Side-chain changes in a nanobody directed at a bacterial ABM domain-containing protein

Target, a bacterial ABM domain-containing protein: MAVCTIFDMPGVSQAQYEAVCRDLNHGKLLTSLSDWPGGGILSHTSGPTPTGWRVIDVWESEEDFRRFGEMLGPLMQKHGFPNIQPQVFPVHNLVNRGVGQTR

Starting nanobody (both chains numbered sequentially): QVQLVESGGGLVQAGGSLRLSCAASGSDISGRVAGWYRQAPGKQRELVAAIISKDNTVYADSVKGRFTLSRDNAKNTVYLQMNSLKPEDTAVYYCNVLFLFDYWGQGTQVTVSS

A model of the two together, with the target as the first chain:
């Protein structure tokens, strides 16, 4: 069952977010869904909030999210993130603009 | 059930080298997140190095360039080569696999004397 996950991270900067992304992807930012190690990500949205940084992801399964969490946990610790409990809920409907709009 | 056996710690002079080993049994750890943490007395356990994915290994800034993490899949074993050791590297070193399940080895003491 697909799940949506929300990290609402007070005090986290764009630089901290990007440092984690670079550690996940051999020094490069994450710019395609195939860049996520372990697979299973369907959608990624991140950006600043008035108090910090927010990430909203959709995963094919909760297992895929947990496997990614194994990778993410050490990196968040390394880069000084606060202790964060993500919100996780089942996806009822997911609608995105399709891939392949290159004409 | 994964079982982890850590070895290779000891007493060494500053500037010396040690190689830590973590042999896993009960499950194949190929392709899984694996690494080393350390804990000095009175301090929180901190990341030293972790293999995040194939060909992607991350290091704490304090050890980068001095320590090298590697994995031998045939032996189901993870190694930490520690060079140019400093007294501040003194700690108990713990191997960890599948971080979400809190599977830790018993730890191996590394003591670096000046």
């Amino acid at each position: 069952m697909a799940v949506c996950t929300i990290f609402d991270m007070p005090g986290v900067s764009q630089a901290q977010y990007e440092a984690v992304c670079r550690d996940l992807n051999h020094g490069k930012l994450l710019t395609s869904l195939s860049d996520w190690p372990g697979g299973g990500i369907l959608s990624h949205t991140s950006g600043p909030t008035p108090t910090g940084w927010r990430v909203i992801d959709v995963w094919e399964s909760e297992e895929d999210f947990r496997r990614f969490g194994e990778m993410l946990g050490p990196l968040m610790q390394k880069h000084g993130f606060p202790n964060i409990q993500p919100q996780v809920f089942p996806v009822h409907n997911l609608v995105n603009r399709g891939v392949g709009q290159t004409r | 059930q994964v079982q982890l056996v850590e070895s290779g710690g000891g007493l060494v002079q500053a500037g010396g080298s040690l190689r830590l080993s973590c042999a896993a049994s009960g499950s194949d750890i190929s392709g899984r997140v694996a690494g080393w943490y350390r804990q000095a007395p009175g301090k929180q356990r901190e990341l030293v190095a972790a293999i995040i994915s194939k060909d992607n290994t991350v290091y704490a800034d304090s050890v980068k360039g001095r320590f090298t993490l590697s994995r031998d899949n045939a032996k189901n074993t993870v190694y930490l080569q520690m060079n140019s050791l400093k007294p501040e590297d003194t700690a108990v070193y713990y191997c960890n696999v599948l971080f979400l399940f809190d599977y830790w080895g018993q730890g191996t003491q590394v003591t670096v004397s000046s």

All structures and outcomes below were computed rather than measured, and real binding may differ.

(1) p.Lys54Arg with p.Tyr59Trp and p.Leu98Ile, binder against the target: no predicted change from the starting design, which remained the current lead. Neither Lys54 nor Arg54, in CDR2, made steady contact. Trp59 kept the hydrogen bond from Tyr59 to target Lys78, as might be expected of a bond made through the backbone. In CDR3, Leu98 had only grazed target Glu70, whereas Ile98 rested against both Glu70 and Pro74, without net benefit to the variant.

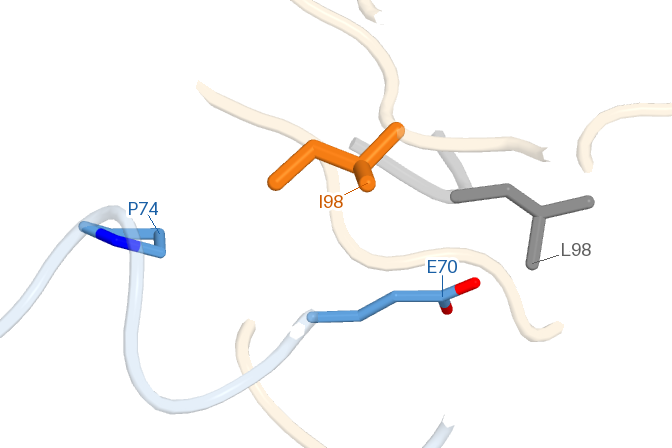
The p.Leu98Ile change beside target Glu70 and Pro74, with the old side chain gray, the new one orange and target residues blue. In every panel, a dashed line is a polar contact in that particular model; the text counts only contacts that most of the models share.

(2) The p.Phe99Trp variant was predicted to bind more strongly than the current lead and replaced it. Phe99, in CDR3, had lain against target Pro74. Trp99 kept that contact and extended to Gly73 and Gln77 on the same helix. Glycine leaves the helix backbone exposed, and together with the proline ring it probably offered a surface that the broader indole covered better.

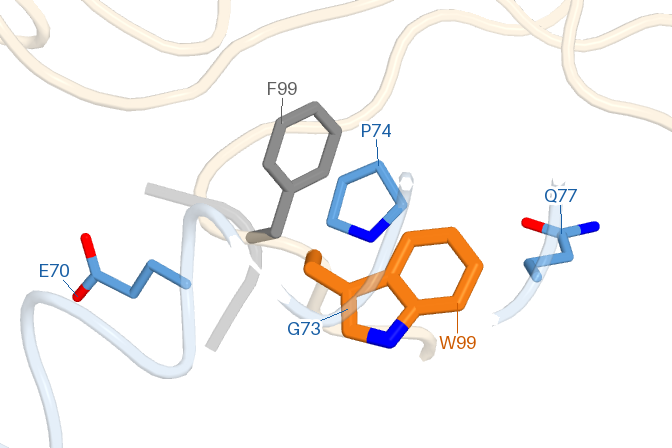
The p.Phe99Trp change with target Glu70, Gly73, Pro74 and Gln77.

(3) Relative to the current lead, p.Ile52Val was predicted to be highly detrimental to binding and was discarded. Ile52, in CDR2, had sat on a hydrophobic patch formed by target Met71, Pro74 and Leu75. With valine, no reliable complex was obtained. Although only one carbon smaller, valine may have been too short to fill this site.

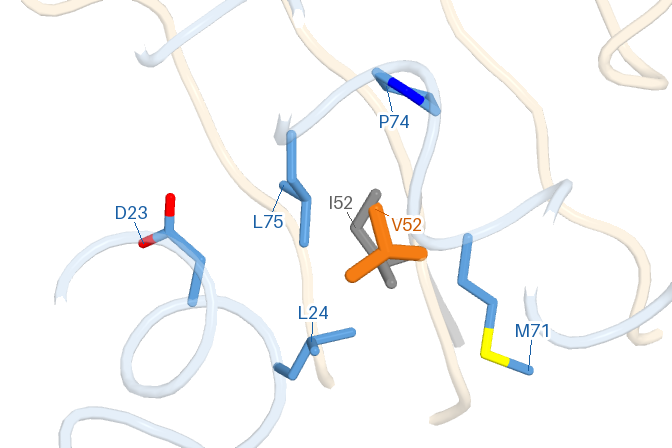
The p.Ile52Val change with target Asp23, Leu24, Met71, Pro74 and Leu75.

(4) p.Val33Ala, binder against the target: a large predicted regression from the current lead, which was retained. Val33, in CDR1, had contacted target Glu70, Met71 and Pro74, partly sharing a surface with binder Ile52. The alanine variant could not be placed confidently on the target, suggesting that the methyl groups of valine supplied important nonpolar packing.

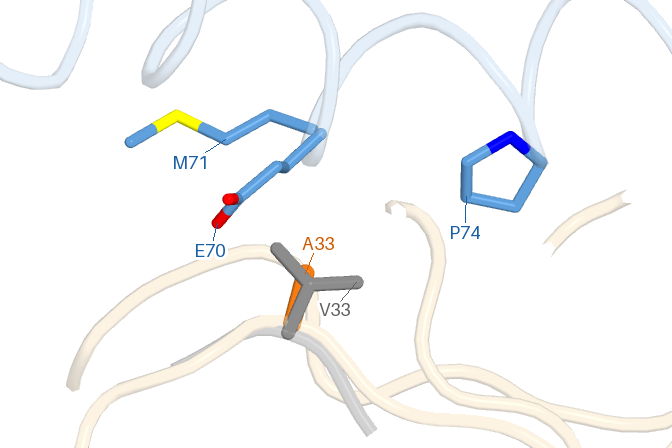
The p.Val33Ala change with target Glu70, Met71 and Pro74.

(5) The p.Arg32Asp variant appeared, by computation, to bind more strongly than the current lead and was carried forward. Arg32, in CDR1, had formed a salt bridge with target Glu70, while Asp32 had no lasting contact. However, the backbones of binder Trp99 and Leu100 now hydrogen-bonded to Glu70, and Leu100 reached target Arg66. Removing the arginine may have freed Glu70 to engage CDR3, in an arrangement more favorable than the salt bridge.

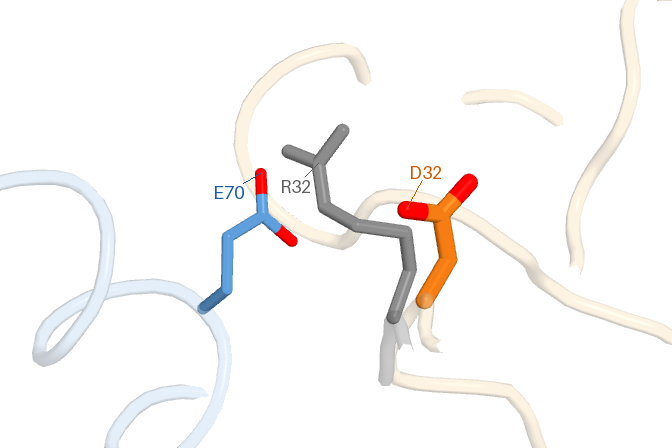
The p.Arg32Asp change with target Glu70.

(6) Relative to the current lead, p.Leu98Pro was expected to be neutral for binding and was not adopted. Pro98 lay against target Glu70, as Leu98 had. Neighboring Trp99 lost its backbone hydrogen bond to Glu70 and its packing against Gly73 and Pro74, while binder framework residue Leu47 gained contact with Pro74. Proline restricts the backbone and may have shifted CDR3, but the contacts did not fully explain why these losses cost so little.

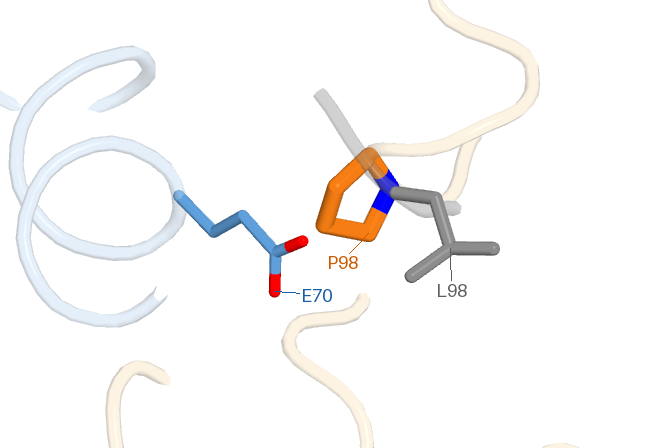
The p.Leu98Pro change with target Glu70.

(7) p.Tyr59Arg with p.Leu98Met and p.Leu100Phe, binder against the target: a large predicted regression, leaving the current lead in place. Tyr59 had bonded through its backbone to target Lys78, Leu98 had touched Glu70, and Leu100 had packed against Arg66, Gly69 and Glu70. No dependable binding mode remained. Arg59 may have placed positive charge near Lys78, or Phe100 may have crowded the helix, but the changes were not tested separately.

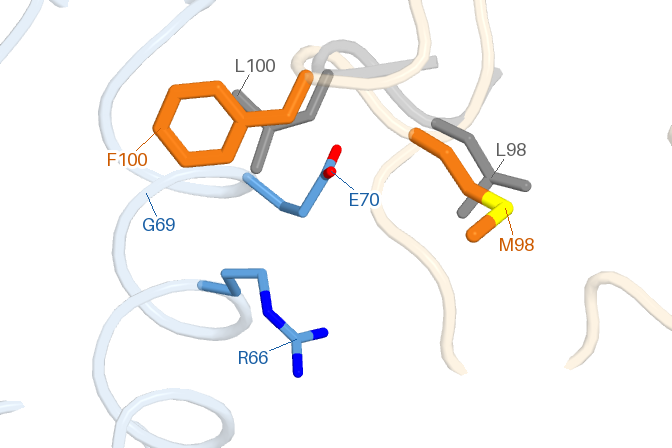
The p.Leu100Phe and p.Leu98Met changes with target Arg66, Gly69 and Glu70.

(8) The p.Asn56Tyr variant was predicted to bind far less strongly than the current lead and was set aside. Asn56, in CDR2, had hydrogen-bonded to the backbone of target Asp23 and rested against His26 in the adjoining loop. With tyrosine, the position of the nanobody became uncertain. A short amide suits close approach to a backbone, and the long aromatic side chain probably could not reproduce that geometry.

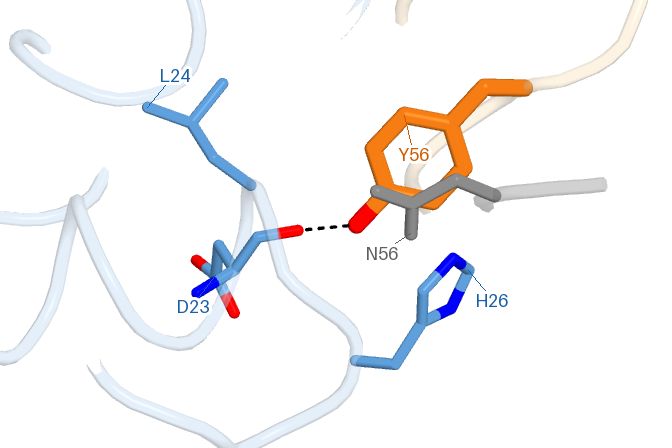
The p.Asn56Tyr change with target Asp23, Leu24 and His26.

(9) Relative to the current lead, p.Leu98Arg with p.Trp99Tyr was predicted to benefit binding, and the pair was adopted. Tyr99 preserved the backbone bond to target Glu70 and the packing on Gly73 and Pro74, and made a hydrogen bond to Gln77 where tryptophan had only packed. Arg98 merely brushed Glu70, with no salt bridge, and binder Leu100 lost contact with target Arg66. The new hydrogen bond or a looser attraction between Arg98 and Glu70 may have helped, although neither change was isolated.

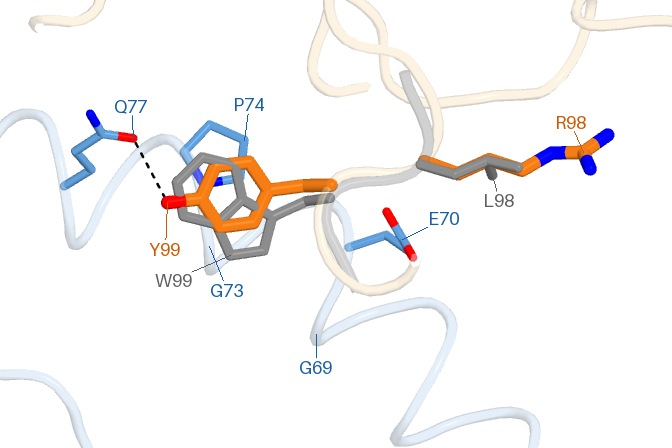
The p.Trp99Tyr and p.Leu98Arg changes with target Gly69, Glu70, Gly73, Pro74 and Gln77.

(10) p.Ser53Val with p.Asp55Ser and p.Arg98Asp, binder against the target: a large predicted regression from the current lead, and not retained. Ser53 had made no stable contact, while Asp55 and Arg98 had only skimmed target His26 and Glu70, respectively. These sparse contacts did not explain the absence of a credible complex. Repulsion between Asp98 and Glu70 was one possibility, and distortion of CDR2 was another.

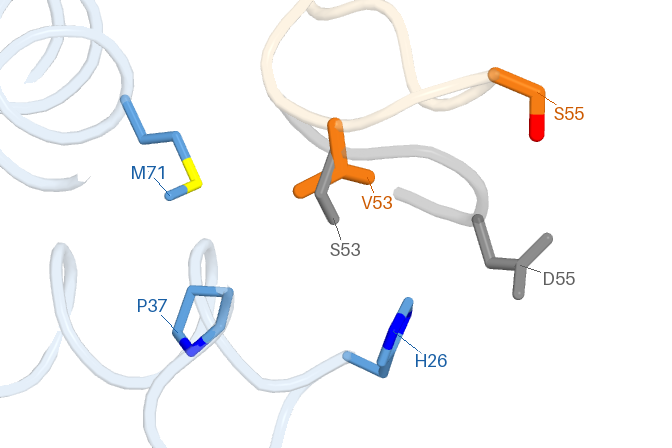
The p.Ser53Val and p.Asp55Ser changes with target His26, Pro37 and Met71.

(11) The variant combining p.Ile52Leu, p.Tyr99Trp and p.Leu100Asn was modelled as binding more strongly than the current lead and succeeded it. Leu52 covered target Met71, Pro74 and Leu75, as isoleucine had. Trp99 packed along Glu70, Gly73, Pro74 and Gln77 but lacked the hydrogen bonds of Tyr99. Asn100 gave up the contacts of Leu100 with Gly69 and Glu70, while binder Arg98 settled against Glu70. Better nonpolar fit may have outweighed the lost hydrogen bonds, but no single change could be credited.

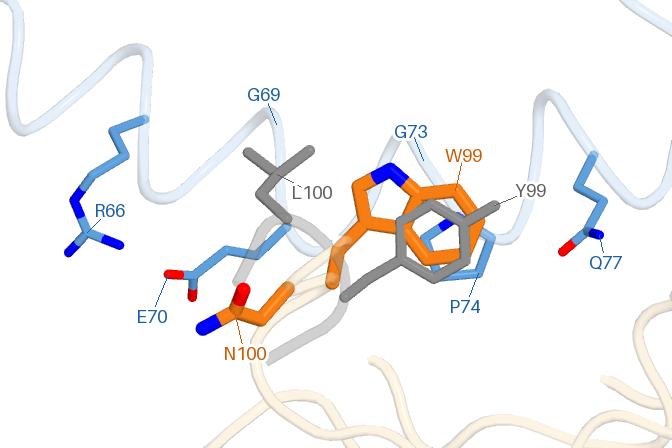
The p.Tyr99Trp and p.Leu100Asn changes with target Arg66, Gly69, Glu70, Gly73, Pro74 and Gln77.

(12) Relative to the current lead, p.Val33Phe with p.Leu52Gln and p.Arg98Phe was expected to be strongly detrimental, and the set was rejected. Val33 and Leu52 had both packed against target Met71, and Arg98 against Glu70. The variant had no well-defined placement. Phe33 may have been too bulky, or Gln52 too polar for the hydrophobic patch, and a contribution from Phe98 could not be excluded.

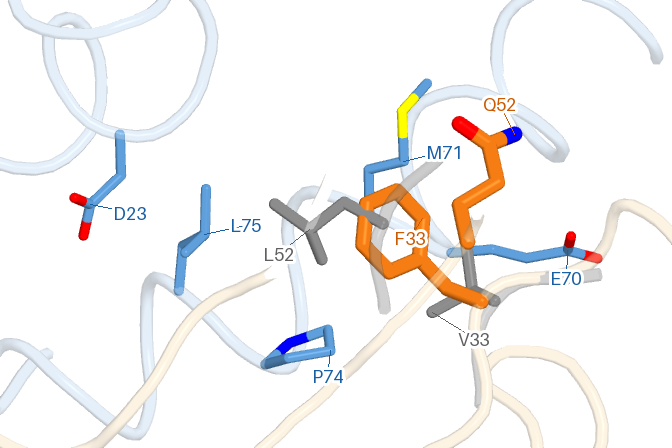
The p.Leu52Gln and p.Val33Phe changes, laid onto the earlier design's pose, with target Asp23, Glu70, Met71, Pro74 and Leu75.

(13) p.Leu52Phe with p.Asn56Arg, binder against the target: a large predicted regression, so the current lead stood. Leu52 had occupied the target's Met71, Pro74 and Leu75 patch, and Asn56 had bonded to the Asp23 backbone. No trustworthy complex emerged. Both CDR2 replacements were larger and either might have obstructed close approach, with the result at position 56 resembling that for tyrosine.

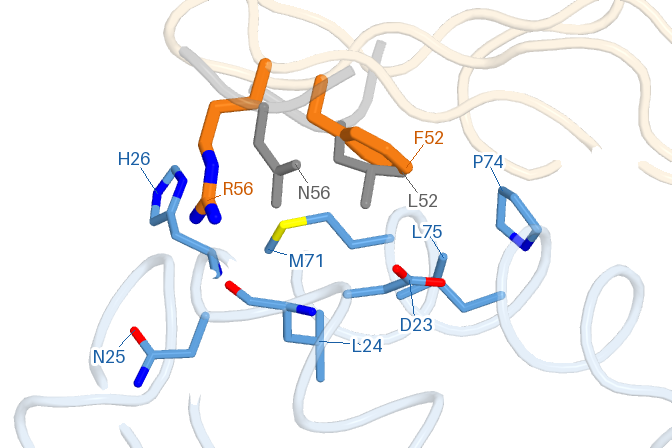
The p.Leu52Phe and p.Asn56Arg changes, laid onto the earlier design's pose, with target Asp23, His26, Met71, Pro74 and Leu75.

(14) The variant carrying p.Asp55Gln, p.Tyr59Asp and p.Arg98His was predicted to bind much less strongly than the current lead and was dropped. Asp55 had scarcely met target His26, Tyr59 had bonded through its backbone to Lys78, and Arg98 had lain against Glu70. The binding mode became indeterminate, for reasons these contacts left unclear. Each unfavorable variant altered at position 55 or 59 also carried other changes, so neither position could be blamed.

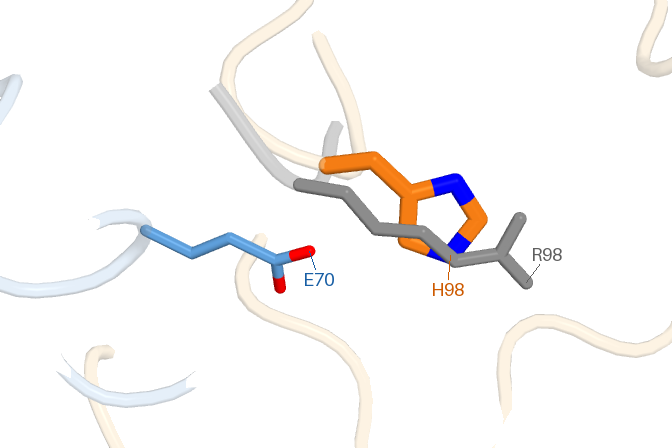
The p.Arg98His change with target Glu70.

(15) Relative to the current lead, p.Val58Glu was computed to be severely detrimental to binding and was not kept. Val58, in CDR2, had packed against target Asp23 and Leu75, and its replacement left no convincing pose. Glutamate would have brought a carboxylate next to both an acidic and a hydrophobic side chain, probably incurring repulsion as well as the cost of shedding water.

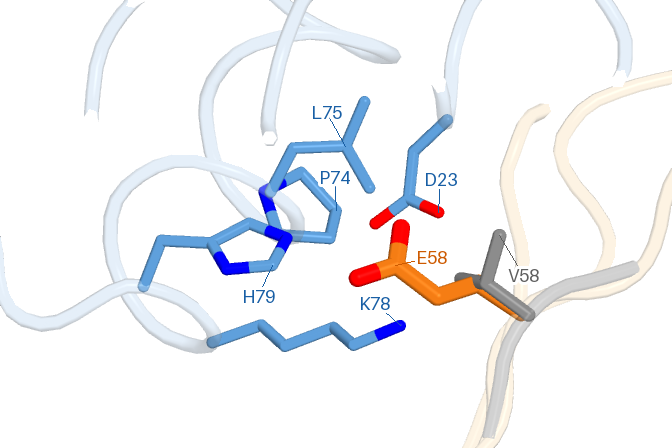
The p.Val58Glu change, laid onto the earlier design's pose, with target Asp23, Pro74, Leu75, Lys78 and His79.

(16) p.Leu52Trp, binder against the target: a large predicted regression from the current lead, which was kept. Leu52 had fitted against target Met71, Pro74 and Leu75, whereas the tryptophan variant could not be positioned reliably. The indole was probably too large. Together with the valine result, this suggested a narrow size tolerance at the site.

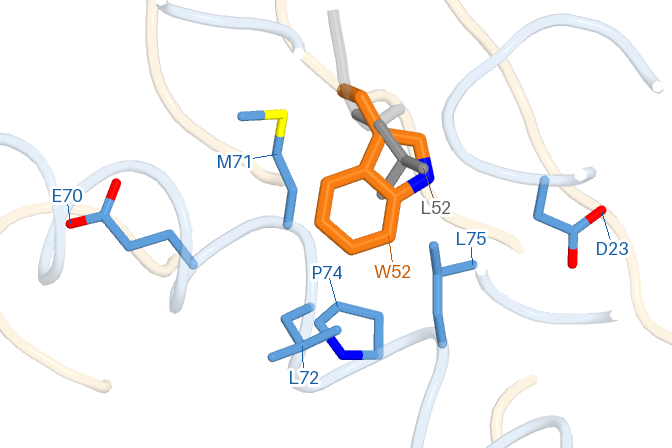
The p.Leu52Trp change, laid onto the earlier design's pose, with target Asp23, Glu70, Met71, Leu72, Pro74 and Leu75.

The best design overall was variant 11, which differed from the start by p.Arg32Asp, p.Ile52Leu, p.Leu98Arg, p.Phe99Trp and p.Leu100Asn. Its interface was modelled with confidence, and its predicted binding was far better than that of the starting nanobody.

Final sequence: QVQLVESGGGLVQAGGSLRLSCAASGSDISGDVAGWYRQAPGKQRELVAAILSKDNTVYADSVKGRFTLSRDNAKNTVYLQMNSLKPEDTAVYYCNVRWNFDYWGQGTQVTVSS

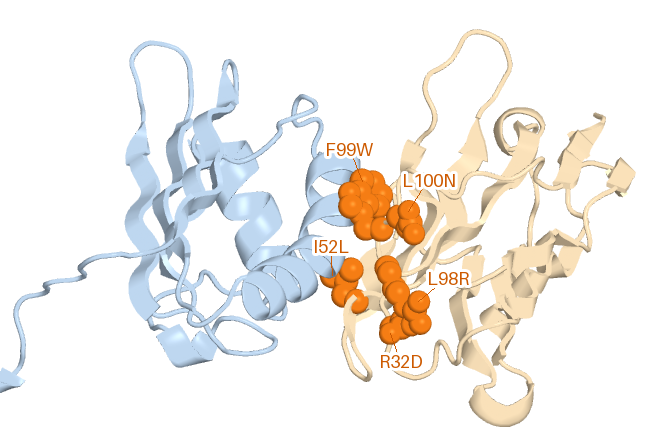
The whole final complex, with the target pale blue, the binder pale orange and side chains that differ from the start as orange spheres.

The predictions favored a binder that closely covered the target's helical surface from Glu70 to Lys78. The patch around Met71, Pro74 and Leu75 was best served by aliphatic side chains of the right size: valine at binder positions 33 and 58, and leucine or isoleucine at 52. A large aromatic residue at 99, tryptophan or tyrosine, suited target Gly73, Pro74 and Gln77, and a compact asparagine at 56 suited the Asp23 backbone. Binder Tyr37, Arg45, Leu47 and Tyr59 completed the interface around target Pro74, Gln77 and Lys78, although only Tyr59 was varied.

Aspartate was preferred to arginine at binder position 32, despite the lost salt bridge. Position 98 accommodated leucine, isoleucine, proline and arginine, and position 100 did not need to touch the target. The predictions argued against shrinking residue 33 or 52, placing bulky side chains at 52 or 56, and introducing negative charge at 58, beside target Asp23 and Leu75.